The target was a HigA family addiction module antidote protein from Rhodobacterales.

Target sequence: MVLQNPVHPGEILKAEFLAELGLSAGNLAKAARVPLARIEGILRQEMDLTADMAIRLSKYLGTSPEFWLNLQRNYDHGIATS

Starting minibinder sequence: SEIAERLIEAKRQLERELRQPLRVQASSRQRRREARIIARVFRRRVRRYVSDEVFRPFDRAVDRILDEFLRLVR

Here is the predicted structure of the unmutated complex.
């Protein structure tokens, strides 16, 4: 029985930031100075959101780095206990 | 019930994450924006797990928790 529905940081990046701000993955990659492939991997939920990425996203998107790290940690915990 | 216990835990976790020191120099505006996003994340975690009838009271509780926090961060 699934008691928790894991939410990947990529889902939040897409829904709460890209969609809300009208940004493409390309716009974000350019503005945050990160490779597009890394952004796309996170959005497809194929890659972990690393500490380096948390720092870069926090600076551009106006969050704390801990916001992204907590999302990743909670996702990892949800997967491990499912 | 097991579902009720999980919802209580989710509310407690929301309160804990809202009070977590997110950064030393975060402005009230930044804290409020993050708080709203955190609340939406908790709704997403629970929404996919329960029916609309179970979700609605949880959703109202999240609104109350968020509103209380936003008043403290003014």
């Amino acid at each position: 029985m699934v008691l928790q529905n894991p939410v990947h940081p990529g889902e939040i990046l897409k829904a709460e930031f890209l969609a809300e701000l009208g940004l493409s993955a390309g716009n974000l990659a350019k503005a945050a100075r990160v490779p597009l492939a890394r952004i796309e991997g996170i959005l497809r939920q194929e890659m972990d959101l690393t500490a380096d990425m948390a720092i870069r996203l926090s600076k551009y998107l106006g969050t704390s780095p801990e916001f992204w790290l907590n999302l990743q940690r909670n996702y990892d915990h949800g997967i491990a206990t499912s | 019930s097991e579902i009720a216990e999980r919802l209580i835990e989710a509310k407690r976790q929301l309160e804990r994450e809202l009070r977590q020191p997110l950064r030393v120099q975060a402005s009230s505006r930044q804290r409020r924006r993050e708080a709203r996003i955190i609340a939406r994340v908790f709704r997403r975690r629970v929404r996919r797990y329960v029916s609309d009838e179970v979700f609605r009271p949880f959703d109202r509780a999240v609104d109350r928790i968020l509103d209380e926090f936003l008043r403290l961060v003014r």

All structures and reported effects on binding came from computational prediction, and none was measured.

## Design 1: Q25L and R45Q

Predicted binding was stronger with Q25L in the binder's loop and R45Q in its second helix. Position 25 had no steady target contact with either residue. R45 had packed against target N74, and the shorter, neutral glutamine added a hydrogen bond to it, a plausible source of the gain. However, the binder also shifted, with its E17 moving from target N74 to S64 and F67, so neither replacement could be credited alone. This design became the parent sequence.

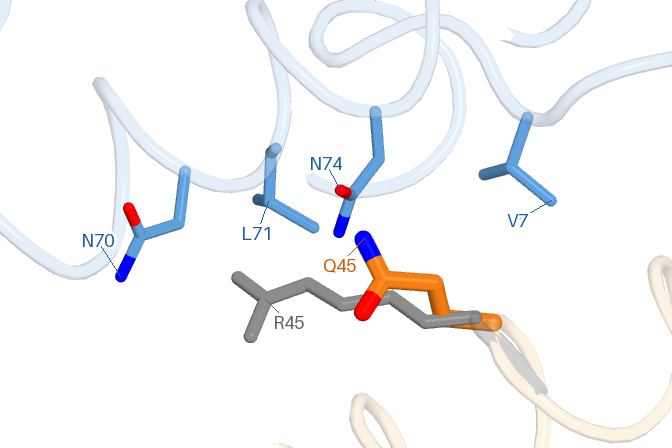
R45Q near target V7, N70, L71 and N74, with the old binder overlaid on the new pose; the old side chain is gray, the new one orange and target residues blue. In every panel, a dashed line is a polar contact in that particular model; the text follows the consensus of the predictions, so the two can differ.

## Design 2: I3Y and R44V

Pairing I3Y in the first helix with R44V in the second was predicted to weaken binding greatly. I3 had only grazed target M1, whereas R44 had formed salt bridges with target E11 and E16 and packed against I12. Valine lacks both the charge and the reach for those bridges, making it the likelier cause, though the variant gave no reliable pose to inspect. The parent sequence was retained.

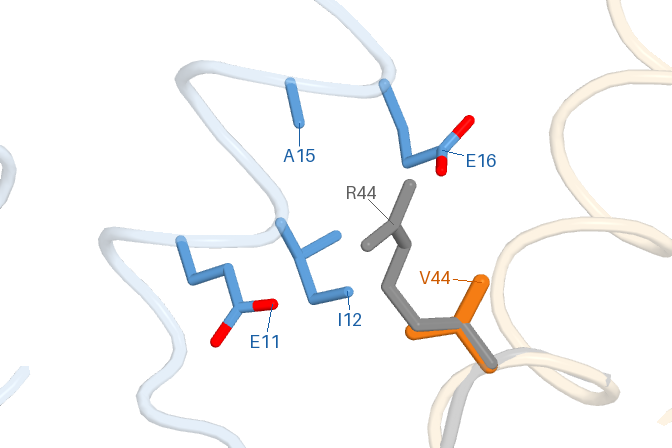
R44V overlaid on the parent pose, beside target E11, I12, A15 and E16.

## Design 3: I37L

The single replacement I37L, in the second helix, increased predicted affinity substantially. Isoleucine had packed against target E16, F17, E20 and L21; leucine lay against E16, F17 and F67. The pose shifted again, returning binder E17 to its hydrogen bond with target N74 and letting binder Q20 bond to N70. Leucine branches farther from the backbone than isoleucine, which may have fitted the two phenylalanines better and seated both helices more favorably. I37L was carried forward.

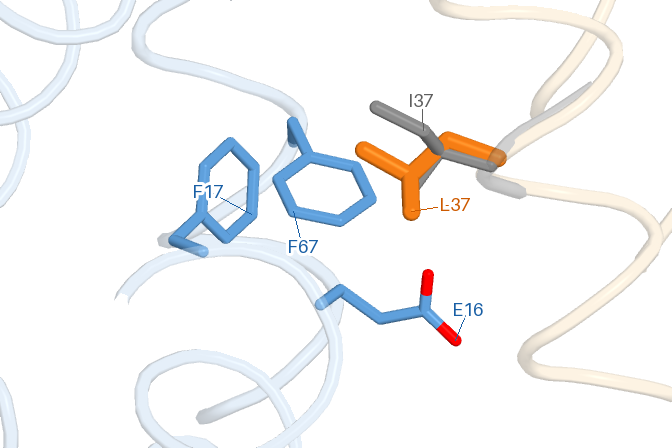
I37L with target E16, F17 and F67, the old binder overlaid on the new pose.

## Design 4: R44Y and R48E

With R44Y and R48E, a turn apart on the second helix, the design was a much poorer predicted binder. R44 had bridged to target E11 and E16, while R48 had paired with E11 and hydrogen-bonded to the N5 backbone. Both new residues merely brushed N5, and binder Q45 lost its contacts with target P6 and V7. Removing positive charge and adding negative charge probably suited this acidic patch badly. Neither replacement was kept.

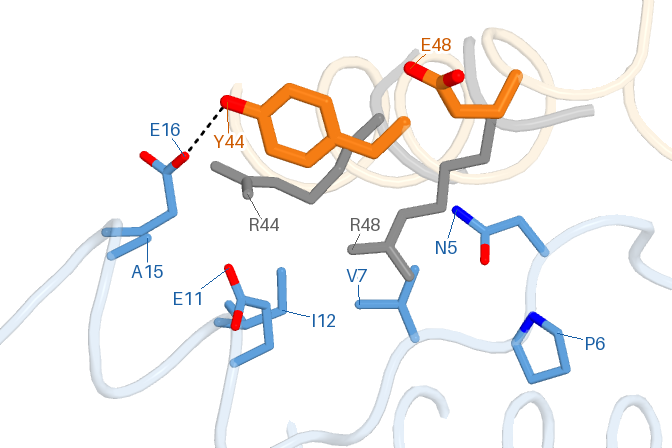
R44Y and R48E near target N5, V7, E11 and E16.

## Design 5: E17R and V46T

Predicted affinity decreased with E17R in the first helix and V46T in the second. Arginine still packed against target N70 but lacked the hydrogen bond that glutamate had made to N74. Position 46 gave up only a marginal touch on target L3. The missing bond seemed the better explanation, since an arginine side chain cannot act as an acceptor, but it was not tested alone. The parent sequence stood.

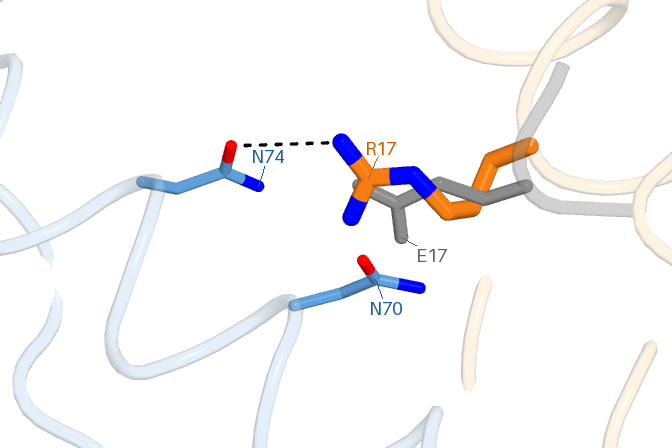
E17R beside target N70 and N74.

## Design 6: R44M and R48K

R44M and R48K, both in the second helix, were expected to reduce affinity sharply. Methionine packed against target V7, E11 and I12 but could not reproduce the salt bridges of R44. Lysine preserved the bridge from position 48 to E11, though not the hydrogen bond to the N5 backbone, and binder Q45 again lost hold of target P6 and V7. Nonpolar packing and a lysine apparently could not substitute for the arginines' charged, hydrogen-bonding tips. The pair was dropped.

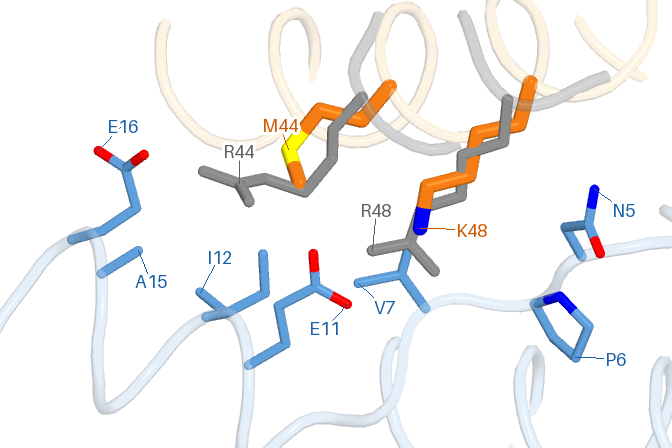
R44M and R48K near target N5, V7, E11, I12 and E16.

## Design 7: E17K and L37V

Combining E17K in the first helix with L37V in the second made predicted binding far weaker. No dependable pose emerged. Lysine may have forfeited the bond from E17 to target N74, and valine may have been too short to span target F17 and F67 as leucine had. Their effects could not be separated, and neither was adopted.

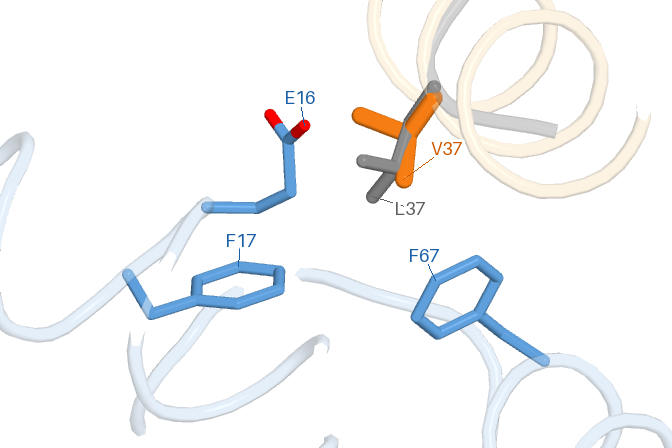
L37V overlaid on the parent pose, with target E16, F17 and F67.

## Design 8: A10S and L37F

A10S in the first helix and L37F in the second produced a large drop in predicted affinity. A10 had packed against target M1, and L37 against target E16, F17 and F67. The variant could not be placed with confidence, so crowding by the phenylalanine ring remained a conjecture, as did a penalty for putting polar serine beside M1. The parent sequence was unchanged.

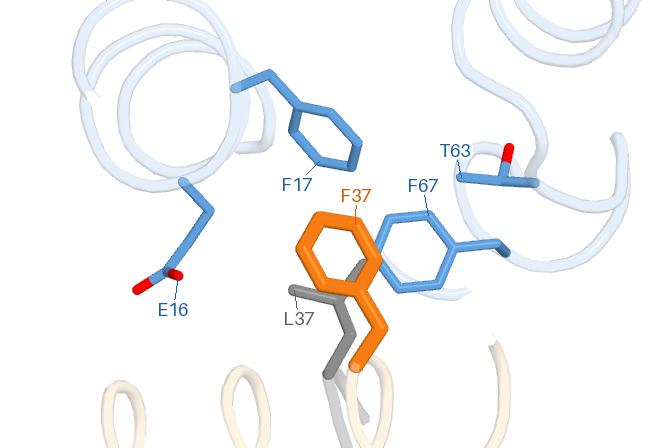
L37F among target E16, F17, T63 and F67.

## Design 9: R6E

Reversing a charge in the first helix with R6E left predicted binding about the same. Both residues hydrogen-bonded to the backbone of target V2, and glutamate also packed against V2 and L3. This uncharged stretch of the target seemed indifferent to the sign of the charge. R6 was kept.

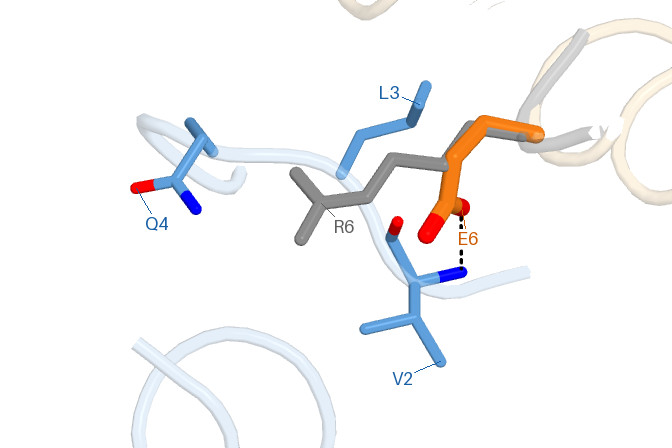
R6E beside target V2, L3 and Q4.

## Design 10: E34D and L37N

Two replacements in the second helix, E34D and L37N, were predicted to weaken binding severely. E34 had hydrogen-bonded to the side chain and backbone of target S64 and packed against F67. Aspartate may have fallen short of S64, while asparagine would have put a polar amide where leucine met target F17 and F67. The modelled pose was too uncertain to check either idea, and both replacements were discarded.

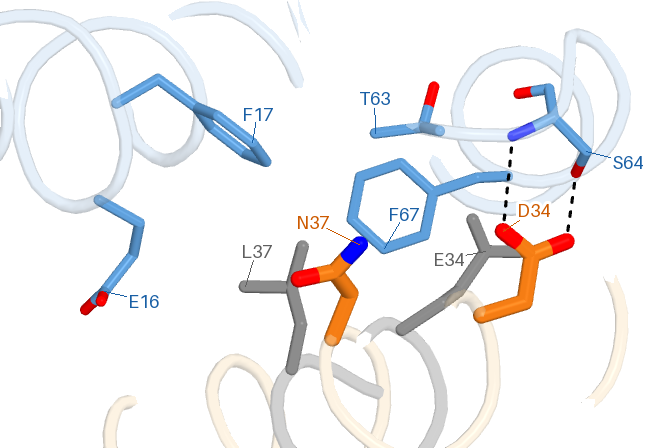
E34D and L37N near target E16, F17, S64 and F67.

## Design 11: R33D and E34M

The design carrying R33D and E34M, early in the second helix, was a poorer predicted binder. Position 33 lost only faint contact with target L61 and G62. Methionine packed against target F17 but made none of glutamate's hydrogen bonds to S64. The binder shifted so that its E17 bonded to S64 instead, giving up N74, while binder Q20 lost its bond to target N70. This suggested that E34 helped hold the pose. The parent sequence remained in place.

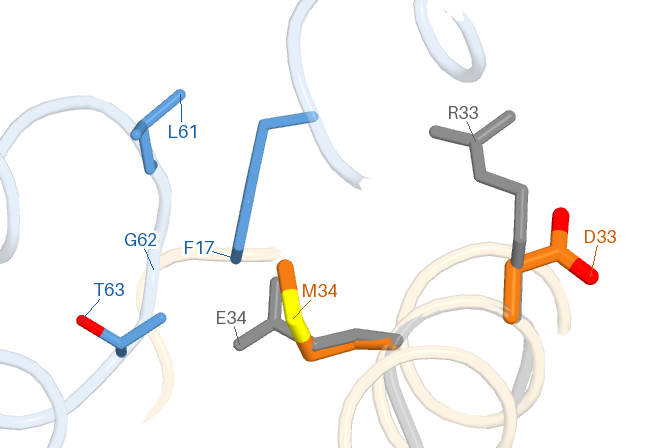
R33D and E34M near target F17, L61, G62 and T63, the old binder overlaid on the new pose.

## Design 12: I38L and R40D

Predicted affinity fell steeply with I38L and R40D in the second helix. R40 had formed a salt bridge with target E16, and aspartate placed a like charge next to it instead. Leucine at 38 only skimmed target F67, against which isoleucine had packed. Repulsion and looser packing could both have contributed, and neither replacement was retained.

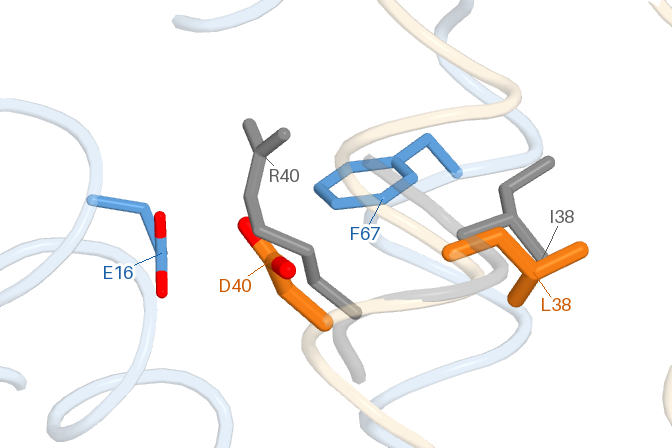
I38L and R40D with target E16 and F67.

## Design 13: A35I and Y49S

A35I and Y49S, both in the second helix, were expected to enhance affinity. Position 35 made no consistent target contact before or after. Y49 had packed against target L3 and Q4; serine kept the L3 contact and hydrogen-bonded to the Q4 backbone, and binder R48 gained packing against target N5. A small hydroxyl side chain may have suited this loop, although an indirect contribution from I35 was possible. This design became the parent sequence.

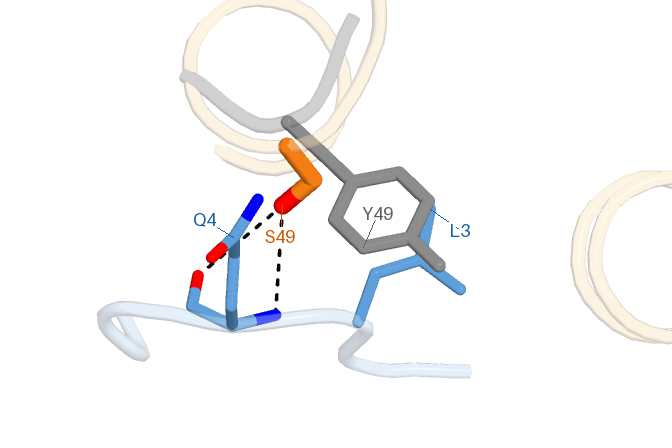
Y49S beside target L3 and Q4.

## Design 14: Q13R

Q13R, in the first helix, made essentially no difference to predicted affinity. Glutamine had lightly touched target R73 and N74, whereas arginine packed against M1. Exchanging these apparently peripheral contacts offered no advantage, so Q13 stayed.

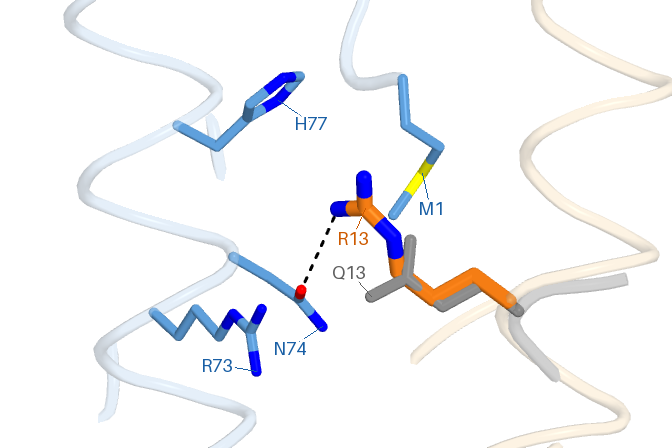
Q13R near target M1, R73, N74 and H77.

## Design 15: F42Y and S49G

Predicted binding held roughly steady with F42Y and S49G in the second helix. Packing from position 42 onto target M1 faded to a light touch, and glycine lost serine's hydrogen bond to the target Q4 backbone. That bond therefore seemed dispensable, and it probably did not by itself explain the gain in design 13. The parent sequence was kept.

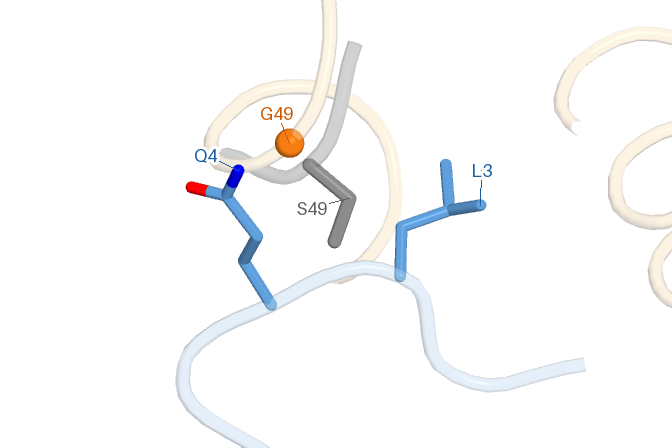
S49G beside target L3 and Q4.

## Design 16: R48L

On its own, R48L in the second helix made predicted binding much weaker. Leucine still packed against target N5 and bonded to it through the binder backbone, but the salt bridge to target E11 disappeared. Nearby, binder R44 lost contact with target V7, and binder Q45 with Q4 and P6. Arginine thus appeared to supply charge and to support its neighbors along the target loop. R48 was retained.

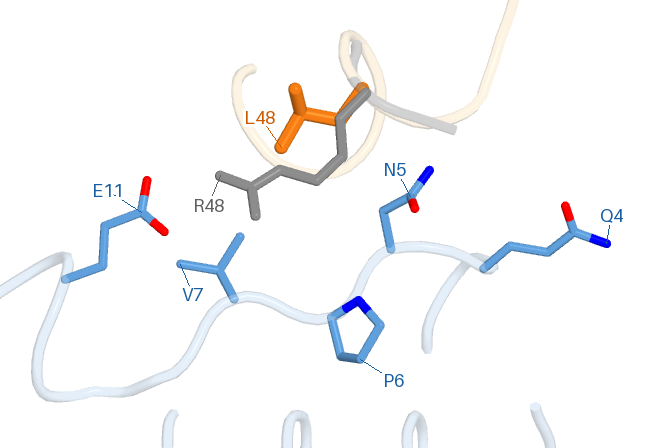
R48L near target Q4, N5, P6, V7 and E11.

## Final sequence

The best was design 13, carrying Q25L, A35I, I37L, R45Q and Y49S. Its interface was modelled confidently, and its predicted binding was far stronger than that of the starting minibinder.

Final sequence: SEIAERLIEAKRQLERELRQPLRVLASSRQRRREIRLIARVFRRQVRRSVSDEVFRPFDRAVDRILDEFLRLVR

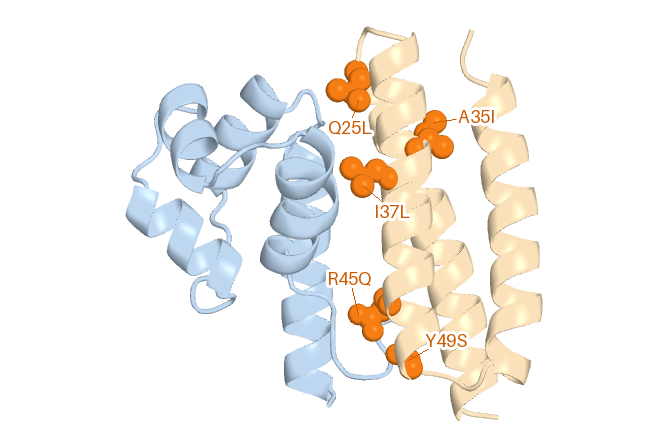
The final complex, with the target pale blue, the binder pale orange and side chains differing from the start shown as orange spheres.

## What the predictions favored

The binder's second helix carried most of the interface. The predictions favored arginines at 40, 44 and 48, facing target E11 and E16; designs with neutral or acidic residues there were much poorer predicted binders, although only R48 was tested alone. Beside them, they favored a nonpolar patch, with L37 on target F17 and F67, supported by I38 and V41. Leucine at 37 clearly outperformed isoleucine, and designs containing smaller, aromatic or polar residues there fared badly, always alongside another replacement.

Around this core, the favored residues were hydrogen-bonding ones: E34 for target S64, E17 for N74, Q20 for N70 and Q45 for the backbone of Q4 and V7. Binder positions 6, 13, 42 and 49 appeared more tolerant, with a small residue suitable at 49. The predictions argued against removing positive charge opposite the target's glutamates, shortening or removing the acid at 34, and placing a basic residue at 17.